The starting design is a 63-residue minibinder that lays its first strand alongside a strand of its target, a UPF0042 nucleotide-binding protein from Streptomycetaceae.

Target sequence: MSQPERRLCVISFGFLHAEPPIEADMIIDLRPLRDPHIDPALREMTARDQAVVDTVLRTPGIPEHITGAAFHAHRELTEGFDVTTAVGCSGGRHRAPVVAEHVAAAVREYGWPVDVIHRDLDKPVVNR

Starting design: MRRRRRKYLLVSKPSEDLEELLKKNKINGVIIPKPSGSSKRVEELRKFIKEFFGDNIPFIVVR

Predicted structure:
């Protein structure tokens, strides 16, 4: 009577690049929250830079999206489902990858294995 | 038989493409994160969604 170990896959993406991943069971839409790209100092940076990470985490609403998504994933995993969570912002370079990593960390704290994929992090900036 | 699984959107405010996003991705549940999930904000978002979906209103939960 063993079930396979449940796991979360978190995919960060940019709405400007392509539709949300079709396999997602949950989509997090971060576009209504303040965009760090407005800051010229951060424009050439990505979520790989600590300055971006710090700015995103200080953005009002971001912590609540992280904890809400992590709790919901935990609930689904507890009920016996594998979960794919897609985290989207406009360009997929600032908000979405930071949130994806922190959702993953929070779900690992609940005791579940988590993979993270950054779909659009290394793509060119879309200026339109 | 397993419980029917919902597909969720986590969002704090309507985006300009909310209706299209819900339909194209076959979303039938919405999660409103706290503290943006105050009774007032929850009711505003519910009302907005209900206006666009009529009989096909997604299941809405706060966190």
């Amino acid at each position: 009577m063993s079930q396979p170990e449940r796991r979360l896959c978190v995919i960060s993406f940019g709405f400007l690049h392509a539709e949300p991943p079709i396999e997602a069971d949950m989509i997090i839409d971060l576009r209504p929250l303040r965009d760090p790209h407005i800051d010229p100092a951060l424009r050439e940076m990505t979520a790989r830079d600590q300055a971006v990470v710090d700015t995103v985490l200080r953005t009002p609403g971001i912590p609540e999206h992280i904890t809400g998504a992590a709790f919901h994933a935990h609930r689904e995993l507890t009920e016996g489902f594998d979960v794919t969570t897609a985290v989207g912002c406009s360009g997929g370079r600032h908000r979405a990858p930071v949130v994806a990593e922190h959702v993953a960390a929070a779900v690992r704290e609940y005791g579940w294995p988590v993979d993270v994929i950054h779909r659009d992090l290394d793509k060119p900036v879309v200026n339109r | 038989m397993r419980r029917r699984r919902r597909k969720y959107l986590l969002v704090s405010k309507p985006s300009e493409d909310l209706e299209e996003l819900l339909k194209k991705n076959k979303i039938n549940g919405v999660i409103i994160p706290k503290p943006s999930g105050s009774s007032k904000r929850v009711e505003e978002l519910r009302k907005f969604i209900k206006e666009f979906f009529g009989d096909n209103i997604p299941f809405i939960v706060v966190r």

None of these binders was made or tested, so all structures and binding effects are predictions.

Binder Tyr8 and Leu10 form backbone hydrogen bonds along target Asp25, Ile27 and Asp29, and the Leu10 side chain sits between that strand and the target helix bearing His65. Binder Arg3 and Arg5 meet an acidic patch, while the binder's second strand rests against the helix. Each design below mutates the best so far, the incumbent.

## Design 1

Do K7I and L21K leave the binder's affinity intact?

No, predicted affinity drops sharply, and the starting design stays. Binder Lys7 normally hydrogen-bonds to the backbone of target Ala24, and Leu21, in the binder's first helix, lies against target Phe15. Losing that bond or putting a charge beside the aromatic ring could each be costly, but the variant cannot be placed reliably on the target.

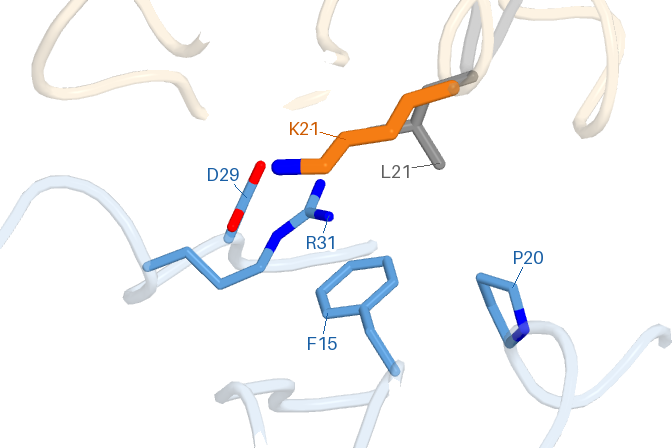
L21K, overlaid on the earlier pose near target Phe15, with the old side chain gray, the new one orange and target residues blue. In every panel, a dashed line is a polar contact in that particular model; the discussion ignores those that don't recur across predictions.

## Design 2

Does the V11T, K13A variant gain or lose affinity compared with the incumbent?

It gains predicted affinity and becomes the incumbent. In the binder's first strand, Val11 only grazes the target, whereas Thr11 hydrogen-bonds to the backbone of target Asp29. Binder Ala13 keeps the lysine's contact with target Pro32, and binder Ser15 gains a hydrogen bond to target Arg31. The added bonds may help, though neither mutation can be credited alone.

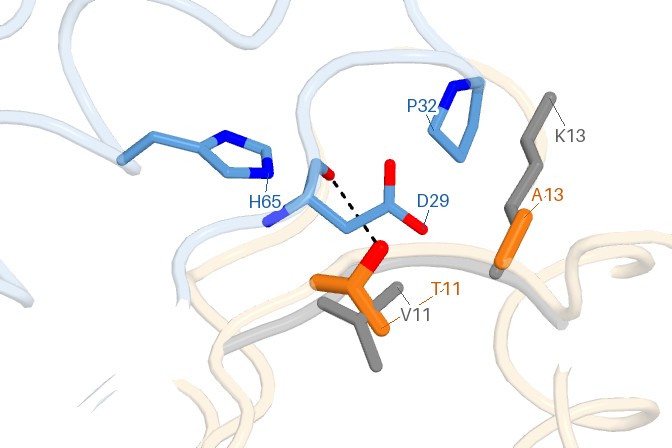
V11T and K13A with target Asp29, Pro32 and His65.

## Design 3

What effect do R5K and F53L have on affinity?

None is discernible in the prediction, so the incumbent stays. Binder Lys5 keeps the arginine's contacts with target Asp25, Phe81 and Asp82 but loses the salt bridge to Glu76, suggesting that either cation serves. Position 53, in the binder's second helix, makes no lasting target contact before or after.

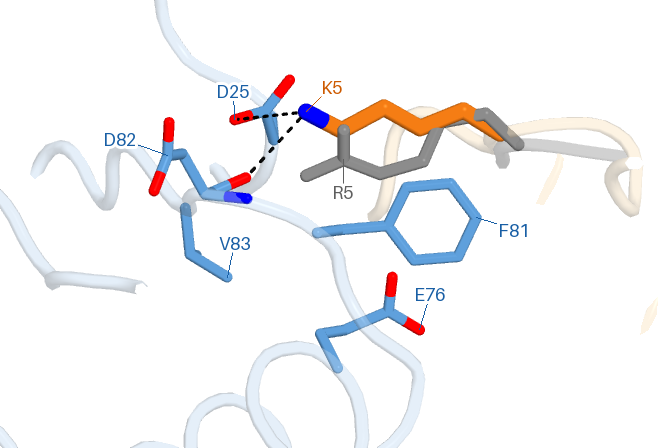
R5K among target Asp25, Glu76, Phe81 and Asp82.

## Design 4

Can you tell whether L10M with T11I loses or gains affinity?

Neither gain nor loss is predicted, and the pair is set aside. Binder Met10, flexible and hydrophobic, touches the same target residues as leucine. Binder Ile11 trades the hydrogen bond for packing against target Asp29 and Pro32, possibly an even exchange.

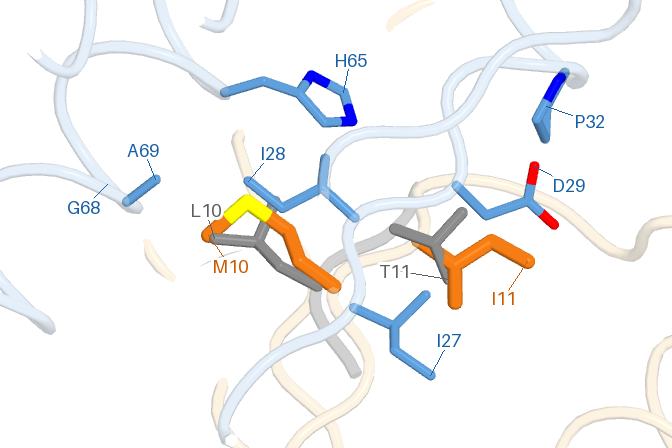
L10M and T11I with target Ile28, Asp29, Pro32 and His65.

## Design 5

Is affinity intact after T11R and S12L?

No, predicted affinity drops, and the incumbent stays. Binder Arg11 replaces the hydrogen bond with a salt bridge to target Asp29, but approaches the positive target Arg31, which loses its bond to binder Ser15. Binder Leu12 settles against target His65. Repulsion may outweigh the new contacts, although the leucine could share the blame.

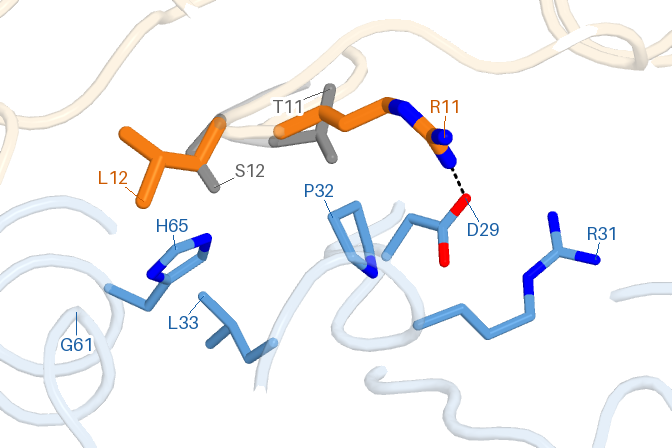
T11R and S12L near target Asp29, Arg31 and His65.

## Design 6

Compared with the incumbent, does S12A gain or lose affinity?

Neither; predicted affinity is conserved, and Ser12 stays. Both side chains at this binder loop position only brush target Leu33 and His65, so the hydroxyl appears dispensable. A few packing contacts lapse elsewhere without evident cost.

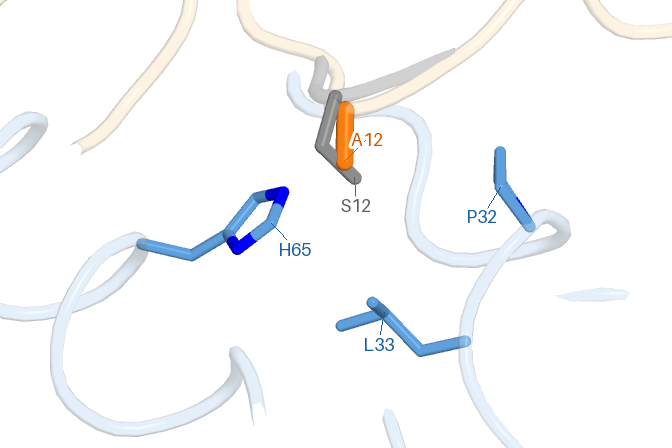
S12A near target Pro32, Leu33 and His65.

## Design 7

How do R3E and Y8G affect affinity?

Predicted affinity decreases greatly, and both are discarded. Binder Arg3 forms salt bridges with target Glu76 and Glu79, while binder Tyr8 pairs with the target strand and touches target Met26 and His72. Neither replacement holds a steady contact, and the pose changes. Glycine may loosen the strand as well as remove its packing, but the charge reversal confounds that reading.

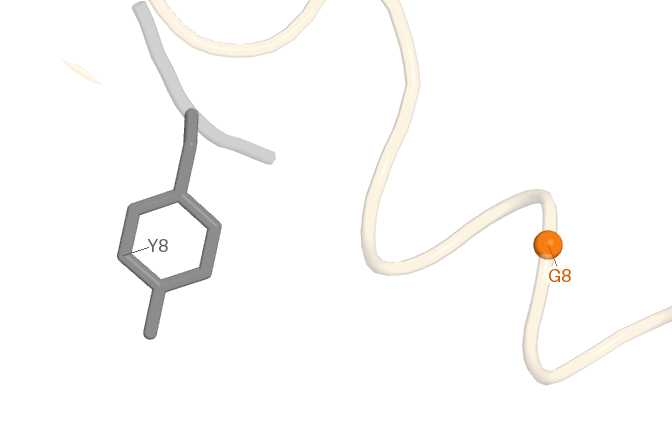
Y8G, with the old binder overlaid on the new pose and no target residue close enough to draw.

## Design 8

Would you expect R3E with L10M to lose or gain affinity?

The prediction shows no gain or loss, so the incumbent stays. Binder Glu3 gives up the salt bridges and merely skims target Phe81, while binder Met10 again preserves the leucine's contacts. Tolerance of R3E here points to Y8G as the main liability in Design 7.

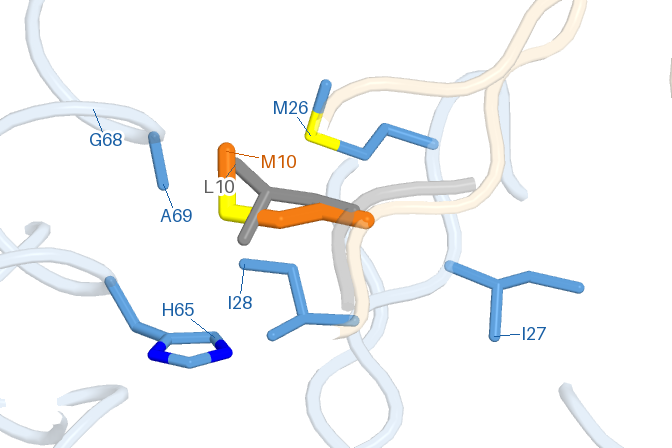
L10M among target Met26, Ile28, His65 and Ala69.

## Design 9

Do T11I and S36A leave affinity intact?

Yes, predicted affinity is intact, though neither is adopted. Binder Ile11 again swaps a hydrogen bond for packing against target Asp29 and Pro32, and Ala36, in a binder loop, scarcely reaches target Glu64. Isoleucine and threonine are both beta-branched, a shape that suits strands.

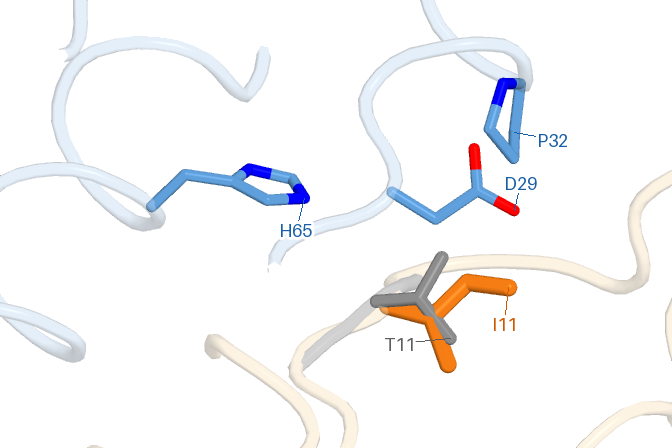
T11I beside target Asp29 and Pro32.

## Design 10

Does the L10V, A13I variant gain or lose affinity?

It loses a great deal of predicted affinity and is dropped. Binder Val10 keeps the strand pairing and touches target Met26 and Ile28, but no longer reaches His65, Gly68 or Ala69 on the helix. Binder Ile13 still meets target Pro32, while binder Thr11 loses its hydrogen bond. An underfilled pocket is a plausible cause, though A13I may contribute.

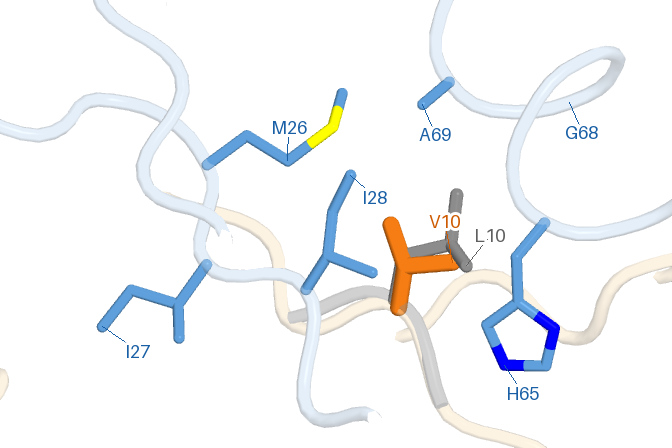
L10V with target Met26, Ile28, His65, Gly68 and Ala69.

## Design 11

What do S15T and P33T do to affinity?

Predicted affinity increases, making this the incumbent. Binder Thr15 packs against target Arg31 and Pro32 in place of the serine's hydrogen bond. In the binder's second strand, Thr33 retains contact with target Glu64 and His65 and adds a hydrogen bond to His65. Binder Lys7 also gains a bond to the backbone of target Ile22. Either threonine could be responsible.

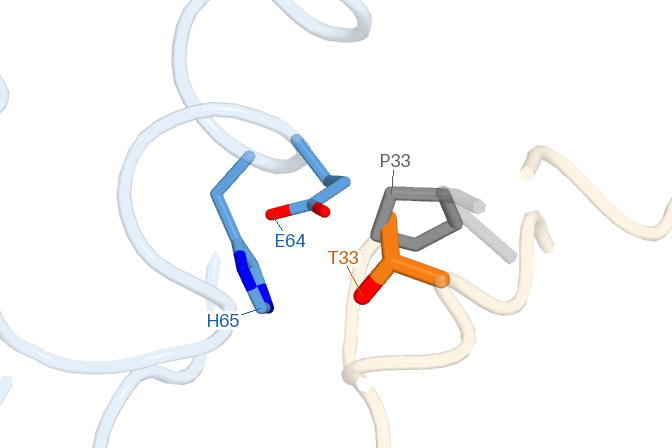
P33T beside target Glu64 and His65.

## Design 12

Can you say whether L10Y loses or gains affinity?

It loses predicted affinity, so Leu10 stays. Binder Tyr10 keeps the leucine's contacts, reaches target Gly68 and hydrogen-bonds to the backbone of target Glu64. However, binder Thr33 loses its bond to target His65, and binder Pro35 leaves target Gly61. The ring may be too bulky to fit without disturbing its neighbors.

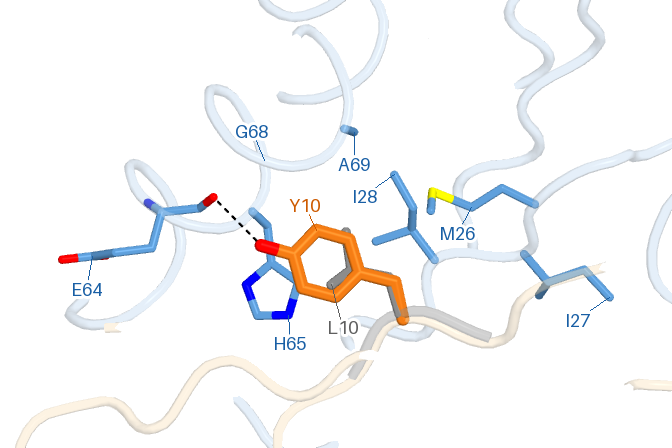
L10Y among target Met26, Ile28, Glu64, His65 and Gly68.

## Design 13

Does F52K leave affinity unchanged?

No, predicted affinity actually increases, and the mutation is carried forward. Neither phenylalanine nor lysine at this site in the binder's second helix steadily contacts the target, so the effect seems indirect. Binder Lys34 now packs against target Gly61 and Glu64, and binder Thr11 against target Asp29. Other contacts lapse, including binder Tyr8 with target His72 and binder Thr33's hydrogen bond, leaving the gain without a clear explanation.

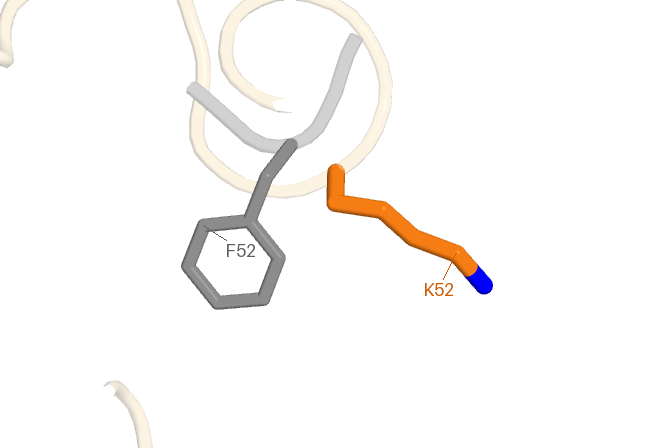
F52K, with no target residue near enough to draw.

## Design 14

Does R5N with T11K gain or lose affinity against the incumbent?

It loses heavily in the prediction, and neither is kept. Binder Asn5 abandons the arginine's contacts with target Asp25, Glu76, Phe81 and Asp82, although neighboring binder arginines pick up some of these partners. Binder Lys11, like arginine before it, pairs with target Asp29 but sits near target Arg31. Both the lost anchor and the repulsion could matter.

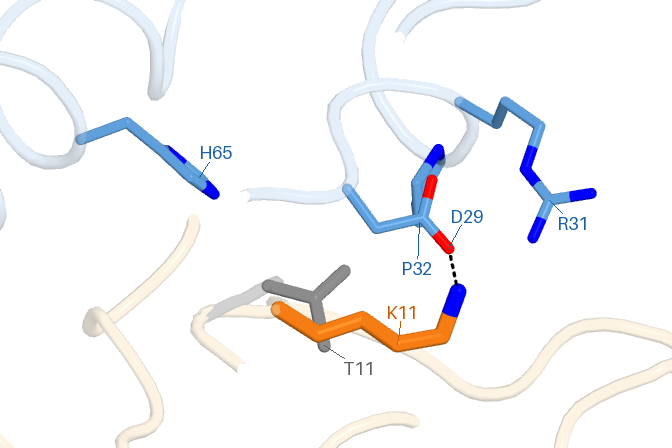
T11K near target Asp29, Arg31 and Pro32.

## Design 15

What is the effect of Y8T on affinity?

Predicted affinity decreases, so Tyr8 stays. Binder Thr8 keeps the backbone bonds to target Asp25 and Ile27 and still touches Met26, so the contacts do not explain the loss. The larger ring may simply cover more surface.

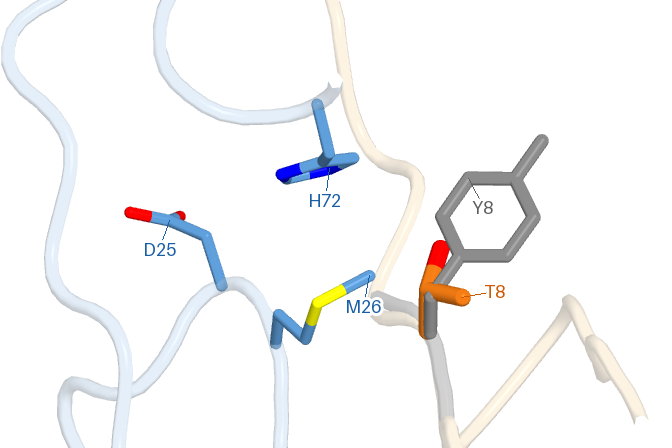
Y8T with target Asp25, Met26 and His72.

## Design 16

Could you tell whether K24R with T33P loses or gains affinity?

It loses predicted affinity by a wide margin, and the incumbent stays. Binder Arg24 preserves the lysine's salt bridge to target Glu19. Binder Pro33 touches target Glu64 and His65, but binder Lys34 comes away from target Gly61 and Glu64. Proline may constrain this strand unfavorably, consistent with Design 11, though neither design isolates it.

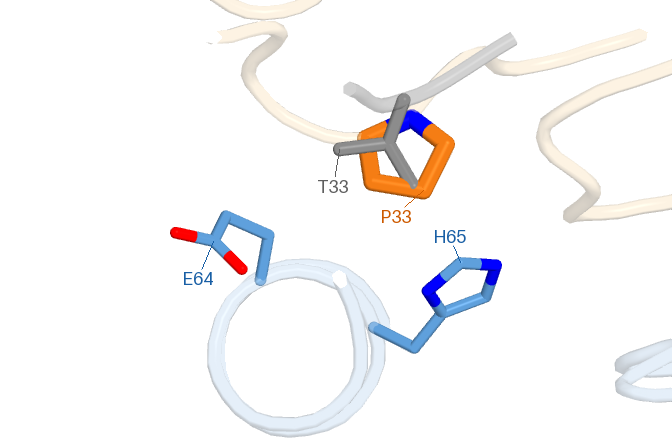
T33P beside target Glu64 and His65.

## Design 17

Is affinity intact after L9F?

Yes, predicted affinity holds, and the incumbent remains. In the binder's first strand, Phe9 keeps the leucine's contact with target Ile27 and also reaches Asp29, while binder Thr11 stops packing there. The larger hydrophobic side chain seems to redistribute contacts without net benefit.

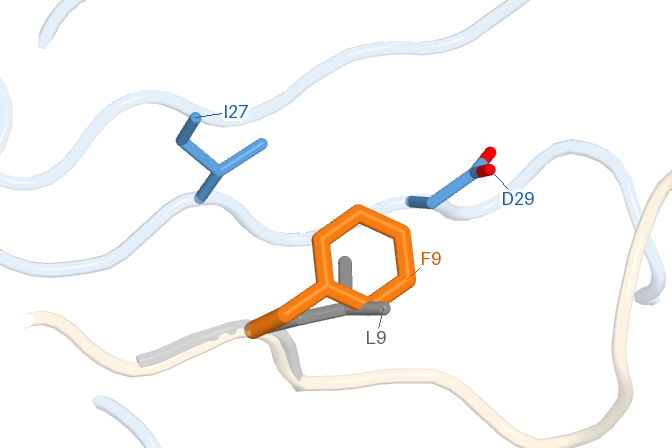
L9F with target Ile27 and Asp29.

## Design 18

Does the R5V, Y8L variant gain or lose affinity?

It suffers a large predicted loss and is discarded. Binder Val5 cannot form the arginine's salt bridges to target Asp25 and Glu76 and makes no stable contact. Binder Leu8 retains the strand pairing and touches target Met26, but so does the unfavorable Thr8, so both mutations may contribute.

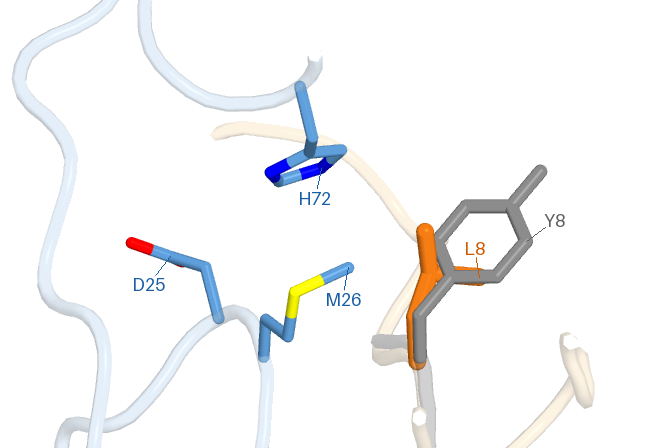
Y8L with target Asp25, Met26 and His72.

## What the target wants

The best overall is Design 13, which carries V11T, K13A, S15T, P33T and F52K and is predicted to bind far better than the start, with a confidently modelled interface.

Final design: MRRRRRKYLLTSAPTEDLEELLKKNKINGVIITKPSGSSKRVEELRKFIKEKFGDNIPFIVVR

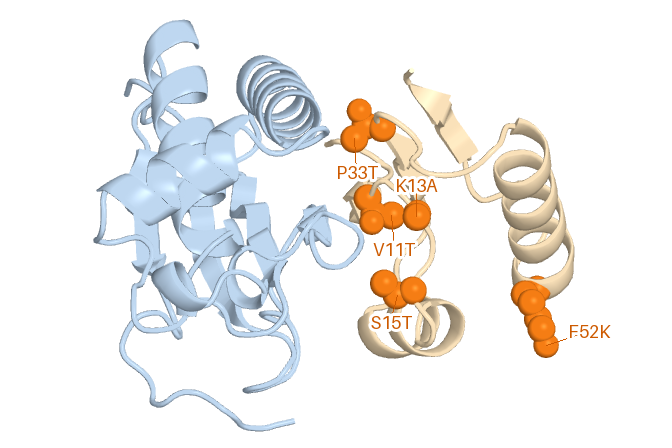
The final complex, with the target pale blue, the binder pale orange and side chains that differ from the start as orange spheres.

The predictions favor a binder strand paired with target Asp25 through Asp29. On that binder strand they prefer tyrosine at 8, accept leucine or phenylalanine at 9, and call for leucine or methionine at 10 to span the gap between the target's strand and helix. Threonine or isoleucine suits 11, and arginine or lysine at 5 complements target Asp25, whereas the charge at binder position 3 appears dispensable. Ala13, Thr15 and Thr33 in the binder are favored only as members of paired mutations, while Lys52 helps without steady contact.

The predictions argue against threonine at binder position 8 and tyrosine at 10. Less certainly, since these come in pairs, they also disfavor glycine or leucine at 8, valine at 10, short neutral residues at 5, a positive charge at 11 beside target Arg31, proline at 33, and K7I combined with L21K.